Scientist: The surface our antibody Fv covers is a patch of helices and loops, with hydrophobic side chains among charged ones, on a DUF1127 domain-containing protein from Alphaproteobacteria.

The target is: MSATNITRTALGGVLPASLTAAIDGLRARYDAWARRRAAFNQTWRELDGLSDRELSDIGFSRSDIARIARDAASRV

The starting design is: VH: QVQLVQSGAEVKKPGASVKVSCKASGYTSKYYVIHWVRQAPGQGLEWIGKILVKFGSPHFNQKFEDRATLTVDRSTSTVYMELSSLRSEDTAVYYCAKQINMWKLYWGQGTTVTVSS VL: DIQMTQSPSSLSASVGDRVTITCRTSGNIYSNLAWYQQKPGKAPKLLIYNADNLEDAVPSRFSGSGSGTDYTLTISSLQPEDFATYYCQHYRRYPLTFGGGTKVEIK

This is the structural model for those sequences.
Amino acid sequence: MSATNITRTALGGVLPASLTAAIDGLRARYDAWARRRAAFNQTWRELDGLSDRELSDIGFSRSDIARIARDAASRV
Amino acid sequence: QVQLVQSGAEVKKPGASVKVSCKASGYTSKYYVIHWVRQAPGQGLEWIGKILVKFGSPHFNQKFEDRATLTVDRSTSTVYMELSSLRSEDTAVYYCAKQINMWKLYWGQGTTVTVSS
Amino acid sequence: DIQMTQSPSSLSASVGDRVTITCRTSGNIYSNLAWYQQKPGKAPKLLIYNADNLEDAVPSRFSGSGSGTDYTLTISSLQPEDFATYYCQHYRRYPLTFGGGTKVEIK
């Protein structure tokens, strides 16, 4: 008896190991992309919430926010 | 309140790299910036760059952009400045400084780096 | 980059003298200028910010003036502890740049 017996064949069957590895690889790449995008968006929102004066007090302008968010995303 | 403690003096040969640490302790704001400034013997002050510590986001003086690296270890509140391809002209005291506001810096004690053959 | 030209590069003066140090910039810095004092072996100490604002705990004999591209630090009555090198620095834009310094010798 296997966990993928005749019942599973009716629903989709057992995938070849090489196809399973390819699907796992794509999922891993998507998960990494999603984490980086979430980090970018969170960093952007945090810095956008600062006033112009608060940004200038730490040596930045609003035009720096996208670059800082990209840098933060690259570290996740 | 804030203390910046830098690593000790370094002696390097031309062509080597040096990595100077700057550890921040005491109260720091959520978003803080560490600058690096150097001073050659008998000379003025020269800005190398800065880093926004929370995000590890550096900004360099163009003069140093191809040789300088700024990194952060957030777990130890330590910023690192690395300067590669050293020359005798890189002999200087290297300061880290925390930005307090638009005009005010709080300075570390300085790290002497000597580059000699 | 904004160049900072500081003069004189050195001076000798007696205790009690009025000392004037100038800083000229290659572009308008809109009074985003600081003056620092540095003694041998020490980090720079802020004296003046925004061209004419005295930092806390700095003696009132220090004053700053100027606008645009021409700025001045004045010590109204030089004291023995004022023996140091003085730097102007702008924070108008990056890179930050410093003047070449003025060494003040007592005598």

Colleague: Every structure here is computed, and every binding outcome is inferred from those structures rather than measured. H: and L: mark the binder's heavy and light chains, each numbered sequentially; target residues have no prefix.

Scientist: What do H:Phe55Asn and H:Gly56Asp do in the first round?

Colleague: They are predicted to weaken binding greatly. H:Phe55 rests against Thr43, Leu47, Ile68 and Ala72, and the H:Gly56 backbone hydrogen-bonds to Arg75. The variant cannot be placed reliably; small, polar asparagine probably suits that greasy surface poorly.

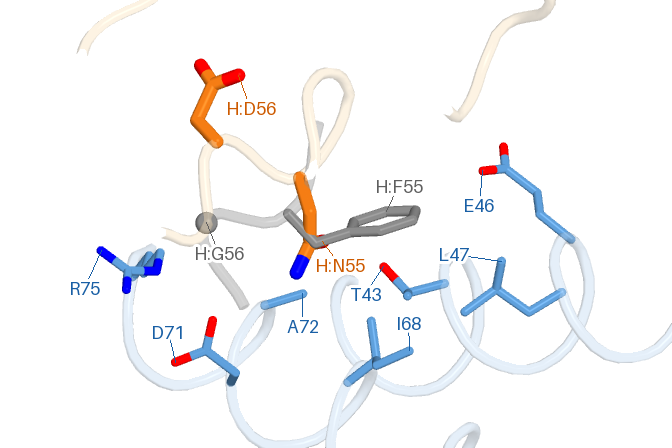
H:Phe55Asn and H:Gly56Asp near Leu47, Ile68 and Arg75, with old side chains gray, new ones orange and target residues blue. Each close-up shows one of several predicted models, with close polar atoms joined by dashes; the discussion ignores those that don't recur across predictions.

Scientist: And H:Tyr31Leu, H:Lys50Tyr and H:Met102Asn?

Colleague: Those are expected to hurt. In the parent, H:Tyr31 hydrogen-bonds to Glu46 and H:Lys50 to the Gly59 backbone, while H:Met102 only grazes the target. The new contacts are uncertain, but leucine lacks tyrosine's hydroxyl.

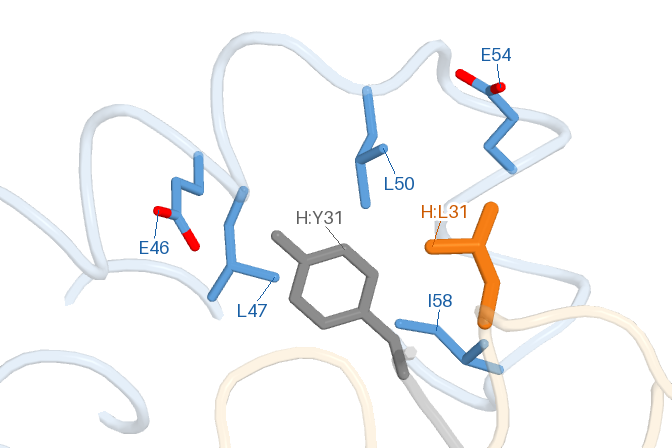
H:Tyr31Leu beside Glu46, Leu47 and Leu50.

Scientist: What about H:Leu52Ile, H:Phe55Leu and L:Tyr94Ser?

Colleague: That variant is far less likely to bind, by the model, and has no dependable pose. H:Leu52 normally lies against Phe60 and Ile68. Both heavy-chain replacements stay hydrophobic, so shape may matter too.

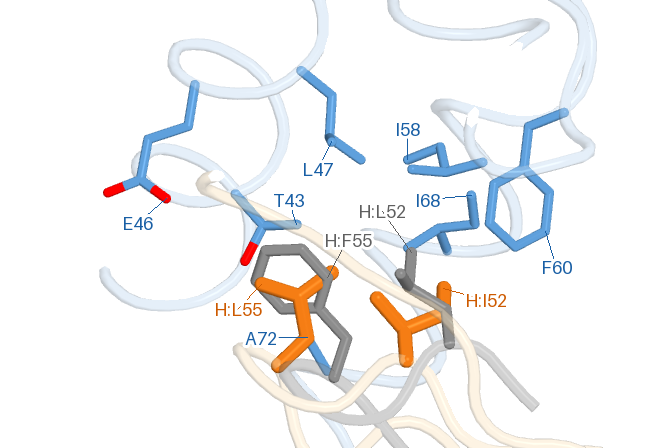
H:Phe55Leu and H:Leu52Ile near Leu47, Phe60 and Ile68.

Scientist: How do H:Tyr31Arg, H:Leu52Ser and H:Asn101Asp fare?

Colleague: They are expected to hurt badly. With no trustworthy complex, I can only infer that serine gives up hydrophobic packing and aspartate repels Asp57, which H:Asn101 touches.

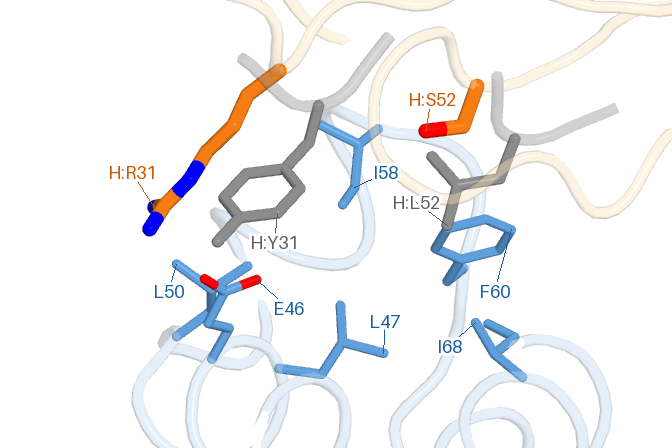
H:Tyr31Arg and H:Leu52Ser with Glu46, Phe60 and Ile68.

Scientist: Suppose the mutations are H:Leu52Met, H:Phe55Ile and H:Gly56Asp?

Colleague: Binding is predicted to weaken sharply, and the docking is unclear. Two residues that meet Ile68 change shape together, possibly spoiling their fit.

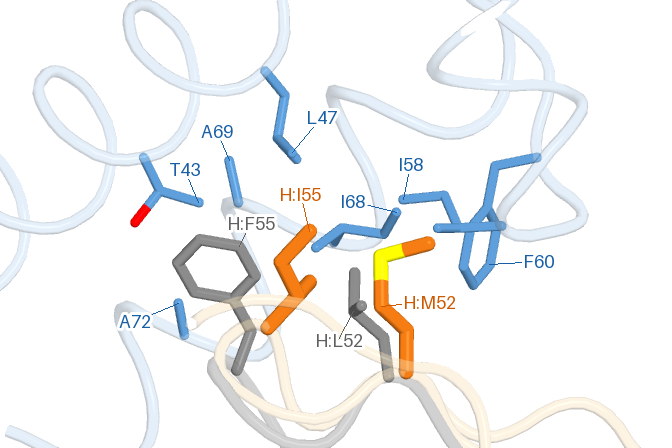
H:Phe55Ile and H:Leu52Met overlaid on the parent's pose, near Phe60 and Ile68.

Scientist: What of H:Val33Ile, H:Lys50Ser and H:Lys54Thr?

Colleague: By the model, this design is much less likely to bind. Its geometry is unresolved, but shortening the lysines probably sacrifices the H:Lys50 bond to Gly59 and the H:Lys54 salt bridge to Glu46.

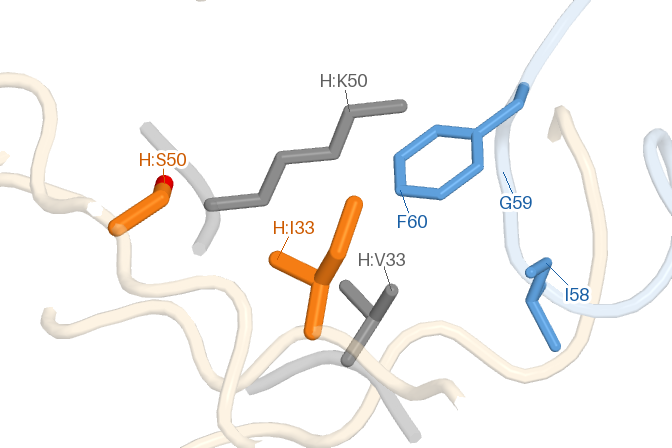
H:Val33Ile and H:Lys50Ser beside Ile58, Gly59 and Phe60.

Scientist: And H:Gly56Glu, H:Trp103Leu and L:Arg92Tyr?

Colleague: These are predicted to strengthen binding, and all three enter the parent. H:Glu56 keeps the backbone bond to Arg75 and adds packing and a salt bridge there. That pairing may contribute, though it is not isolated; the other two positions have no steady contact before or after. Elsewhere, H:Lys30 gains a salt bridge to Glu46, and H:Tyr31 meets Ile58 as H:Val33 leaves it.

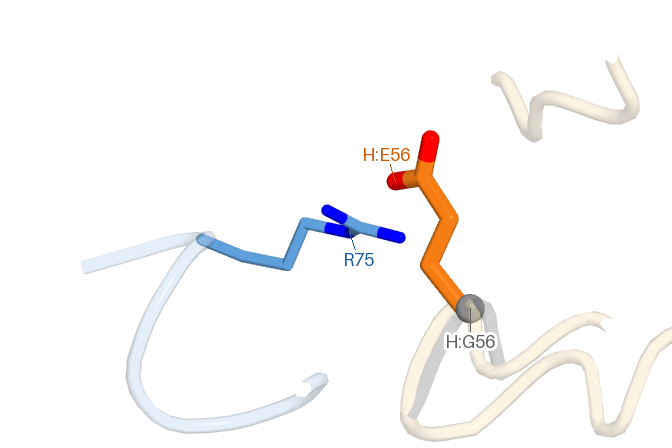
H:Gly56Glu beside Arg75.

Scientist: From that parent, what do H:Glu56Met, H:Ser57Arg and H:Pro58Gly do?

Colleague: They are expected to hurt severely, leaving no credible pose. H:Ser57 hydrogen-bonds to Arg67 and Asp71, and the H:Pro58 backbone to Arg67. Arginine may crowd that spot, and glycine may loosen the loop.

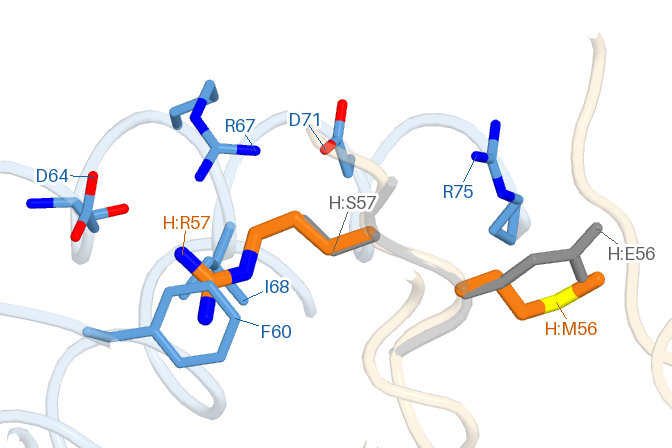
H:Ser57Arg and H:Glu56Met overlaid on the parent's pose, near Arg67, Asp71 and Arg75.

Scientist: How about H:Tyr31Val, H:Lys50Ile and L:Tyr94Leu?

Colleague: The result is far less likely to bind, by the model. Its placement is uncertain, but valine and isoleucine cannot supply the side-chain hydrogen bonds to Glu46 and Gly59.

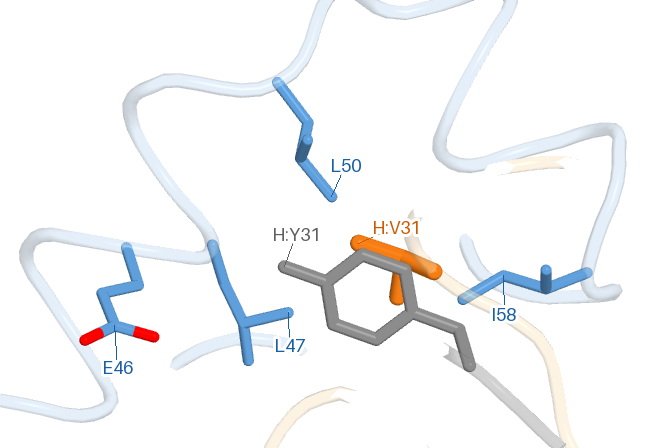
H:Tyr31Val near Glu46, Leu50 and Ile58.

Scientist: What follows from H:Leu52Arg, H:Phe55Tyr and H:Glu56Pro?

Colleague: They are predicted to weaken binding greatly, and no reliable arrangement emerges. Plausibly, a charge and a hydroxyl intrude on hydrophobic packing, while proline forfeits the Arg75 salt bridge.

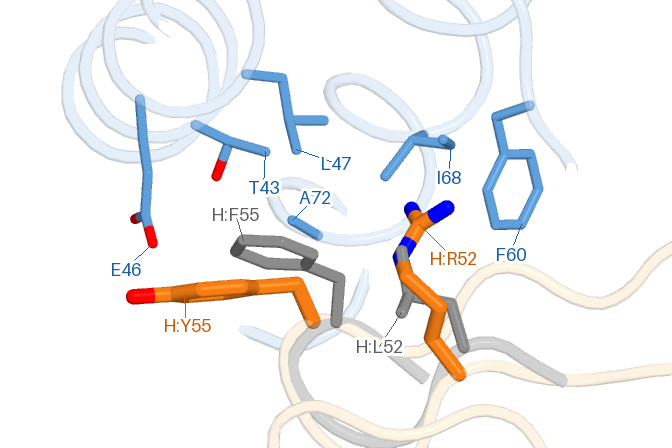
H:Phe55Tyr and H:Leu52Arg overlaid on the parent's pose, near Leu47, Phe60 and Ile68.

Scientist: And the round with H:Asn101Pro and L:Asn32Lys?

Colleague: The pair is expected to help and is carried forward. H:Asn101 only brushes Asp57, and neither new residue holds a steady contact, but H:Gln99 gains a hydrogen bond to the Ile58 backbone. Proline might shape the loop, though the contacts do not settle the cause.

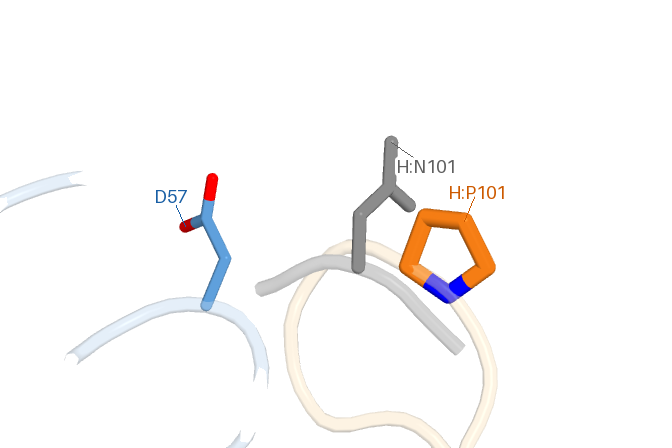
H:Asn101Pro near Asp57.

Scientist: What happens with H:Lys50Phe, H:Leu52Asn and H:Ser57Lys?

Colleague: Binding is predicted to weaken drastically. The new interface is undetermined, but phenylalanine cannot replace lysine's bond to Gly59, and asparagine probably packs poorly against Phe60 and Ile68.

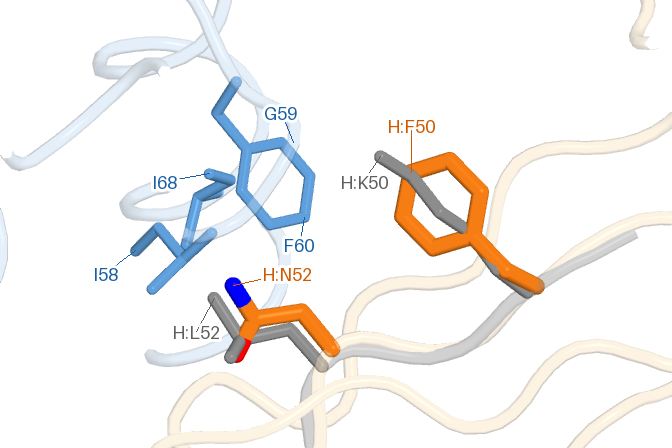
H:Leu52Asn and H:Lys50Phe overlaid on the parent's pose, near Gly59, Phe60 and Ile68.

Scientist: What about H:Tyr32Glu, H:Lys54Arg and H:Ile100Leu?

Colleague: This design is more likely to bind, by the model, and becomes the parent. H:Arg54 preserves the Glu46 salt bridge, while the other two positions still lack steady contacts. H:Val33 gains packing against Phe60 and H:Leu103 against Ile58, as H:Gln99 loses a bond to the Asp57 backbone. The benefit may be indirect.

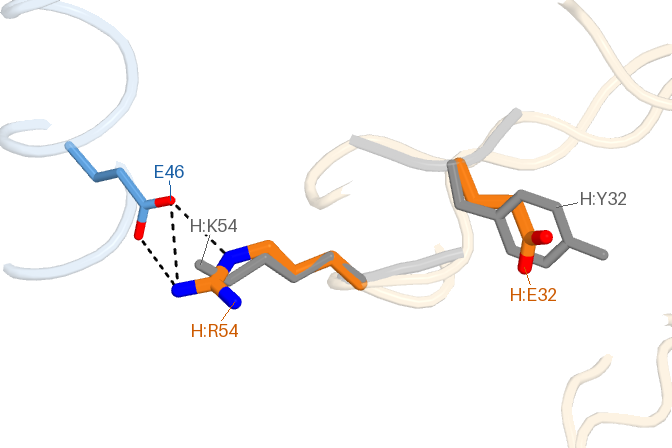
H:Lys54Arg and H:Tyr32Glu with Glu46.

Scientist: How do H:Glu56Ile, H:Ser57Asp and L:Tyr94Gly compare?

Colleague: They are expected to hurt greatly. H:Ile56 retains the backbone bond to Arg75 but not the packing. H:Asp57 forms a salt bridge with Arg67, yet trades serine's bond to Asp71 for likely repulsion. Despite some new contacts elsewhere, the H:Lys30 salt bridge and H:Pro58 backbone bond also disappear.

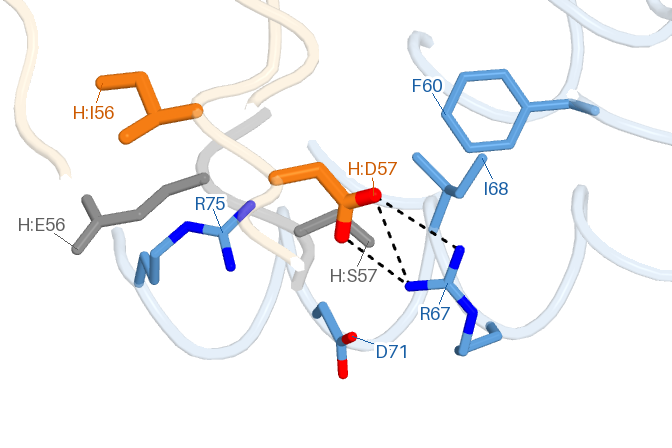
H:Ser57Asp and H:Glu56Ile near Arg67, Asp71 and Arg75.

Scientist: And H:Phe55Trp, H:Ser57Arg and H:His59Tyr?

Colleague: By the model, that variant is much less likely to bind, with no convincing pose. Tryptophan and arginine may be too bulky where phenylalanine and serine fit against Ile68.

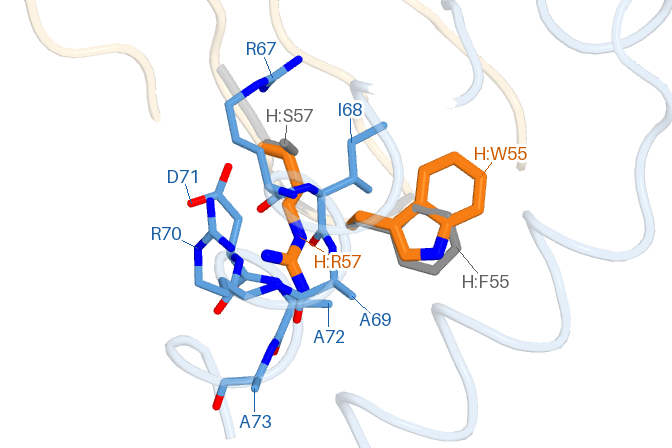
H:Phe55Trp and H:Ser57Arg overlaid on the parent's pose, near Ile68, Asp71 and Ala72.

Scientist: What do H:Lys50Val, H:Arg54Lys and H:Ser57Leu bring?

Colleague: They are predicted to weaken binding sharply. The pose is doubtful, but lysine at H:54 reaches Glu46 in earlier parents, so I suspect lost hydrogen bonds to Gly59, Arg67 and Asp71.

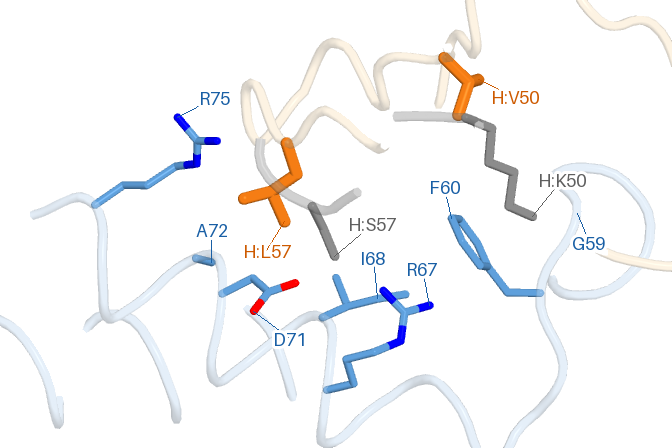
H:Ser57Leu and H:Lys50Val with Gly59, Arg67 and Asp71.

Scientist: How about H:Tyr31Thr, H:Pro58Asn and L:Tyr94Leu?

Colleague: These are expected to hurt badly. Without a reliable structure, my inference is that threonine cannot span Glu46, Leu50 and Ile58 as tyrosine does, and losing proline may unsettle the bond to Arg67.

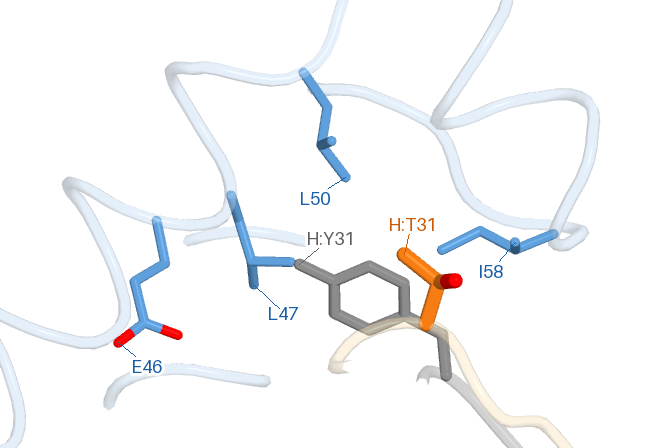
H:Tyr31Thr near Glu46, Leu50 and Ile58.

Scientist: And H:Lys30Glu, H:Tyr31Phe and H:Arg54Lys?

Colleague: Together they are predicted to weaken binding. H:Phe31 keeps hydrophobic packing but loses the hydrogen bond to Glu46, and H:Glu30 puts a like charge beside that residue in place of a salt bridge. H:Lys54 still pairs with Glu46, apparently without compensating.

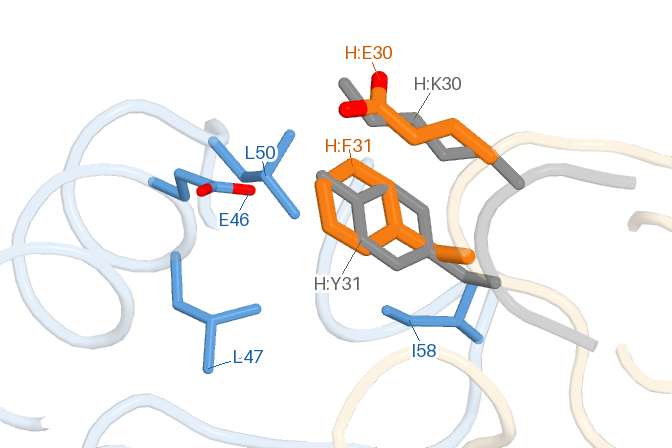
H:Tyr31Phe and H:Lys30Glu near Glu46, Leu47 and Leu50.

Scientist: Which design comes out best?

Colleague: The parent from round thirteen, which is far more likely to bind than the start, by the model. It carries H:Tyr32Glu, H:Lys54Arg, H:Gly56Glu, H:Ile100Leu, H:Asn101Pro, H:Trp103Leu, L:Asn32Lys and L:Arg92Tyr, and its interface is confidently predicted.

Its sequence is: VH: QVQLVQSGAEVKKPGASVKVSCKASGYTSKYEVIHWVRQAPGQGLEWIGKILVRFESPHFNQKFEDRATLTVDRSTSTVYMELSSLRSEDTAVYYCAKQLPMLKLYWGQGTTVTVSS VL: DIQMTQSPSSLSASVGDRVTITCRTSGNIYSKLAWYQQKPGKAPKLLIYNADNLEDAVPSRFSGSGSGTDYTLTISSLQPEDFATYYCQHYYRYPLTFGGGTKVEIK

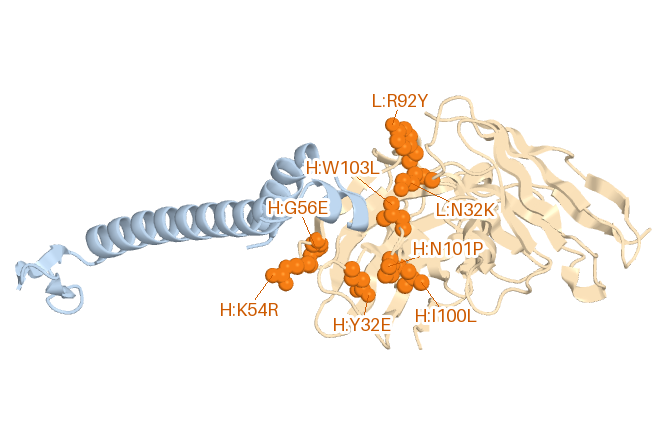
The final complex, with the target pale blue, the binder pale orange and side chains that differ from the start as orange spheres.

Scientist: So what does this target want from a binder?

Colleague: The predictions favor a heavy-chain interface with closely fitting hydrophobic residues: H:Leu52 against Phe60 and Ile68, and H:Phe55 against Thr43, Leu47, Ile68 and Ala72, supported by H:Val33 and H:Leu103. Around them, they favor the H:Tyr31 hydroxyl and positive charges at H:30 and H:54 facing Glu46, H:Lys50 and H:Gln99 bonding to the target backbone, H:Glu56 against Arg75, and small, polar H:Ser57 between Arg67 and Asp71, followed by H:Pro58.

Because the mutations come in groups, each preference is an inference. Still, the predictions argue against reshaping or adding polarity at H:52 and H:55, removing the hydrogen-bond donors at H:31 and H:50, enlarging H:57, or placing negative charge beside Glu46 or Asp71.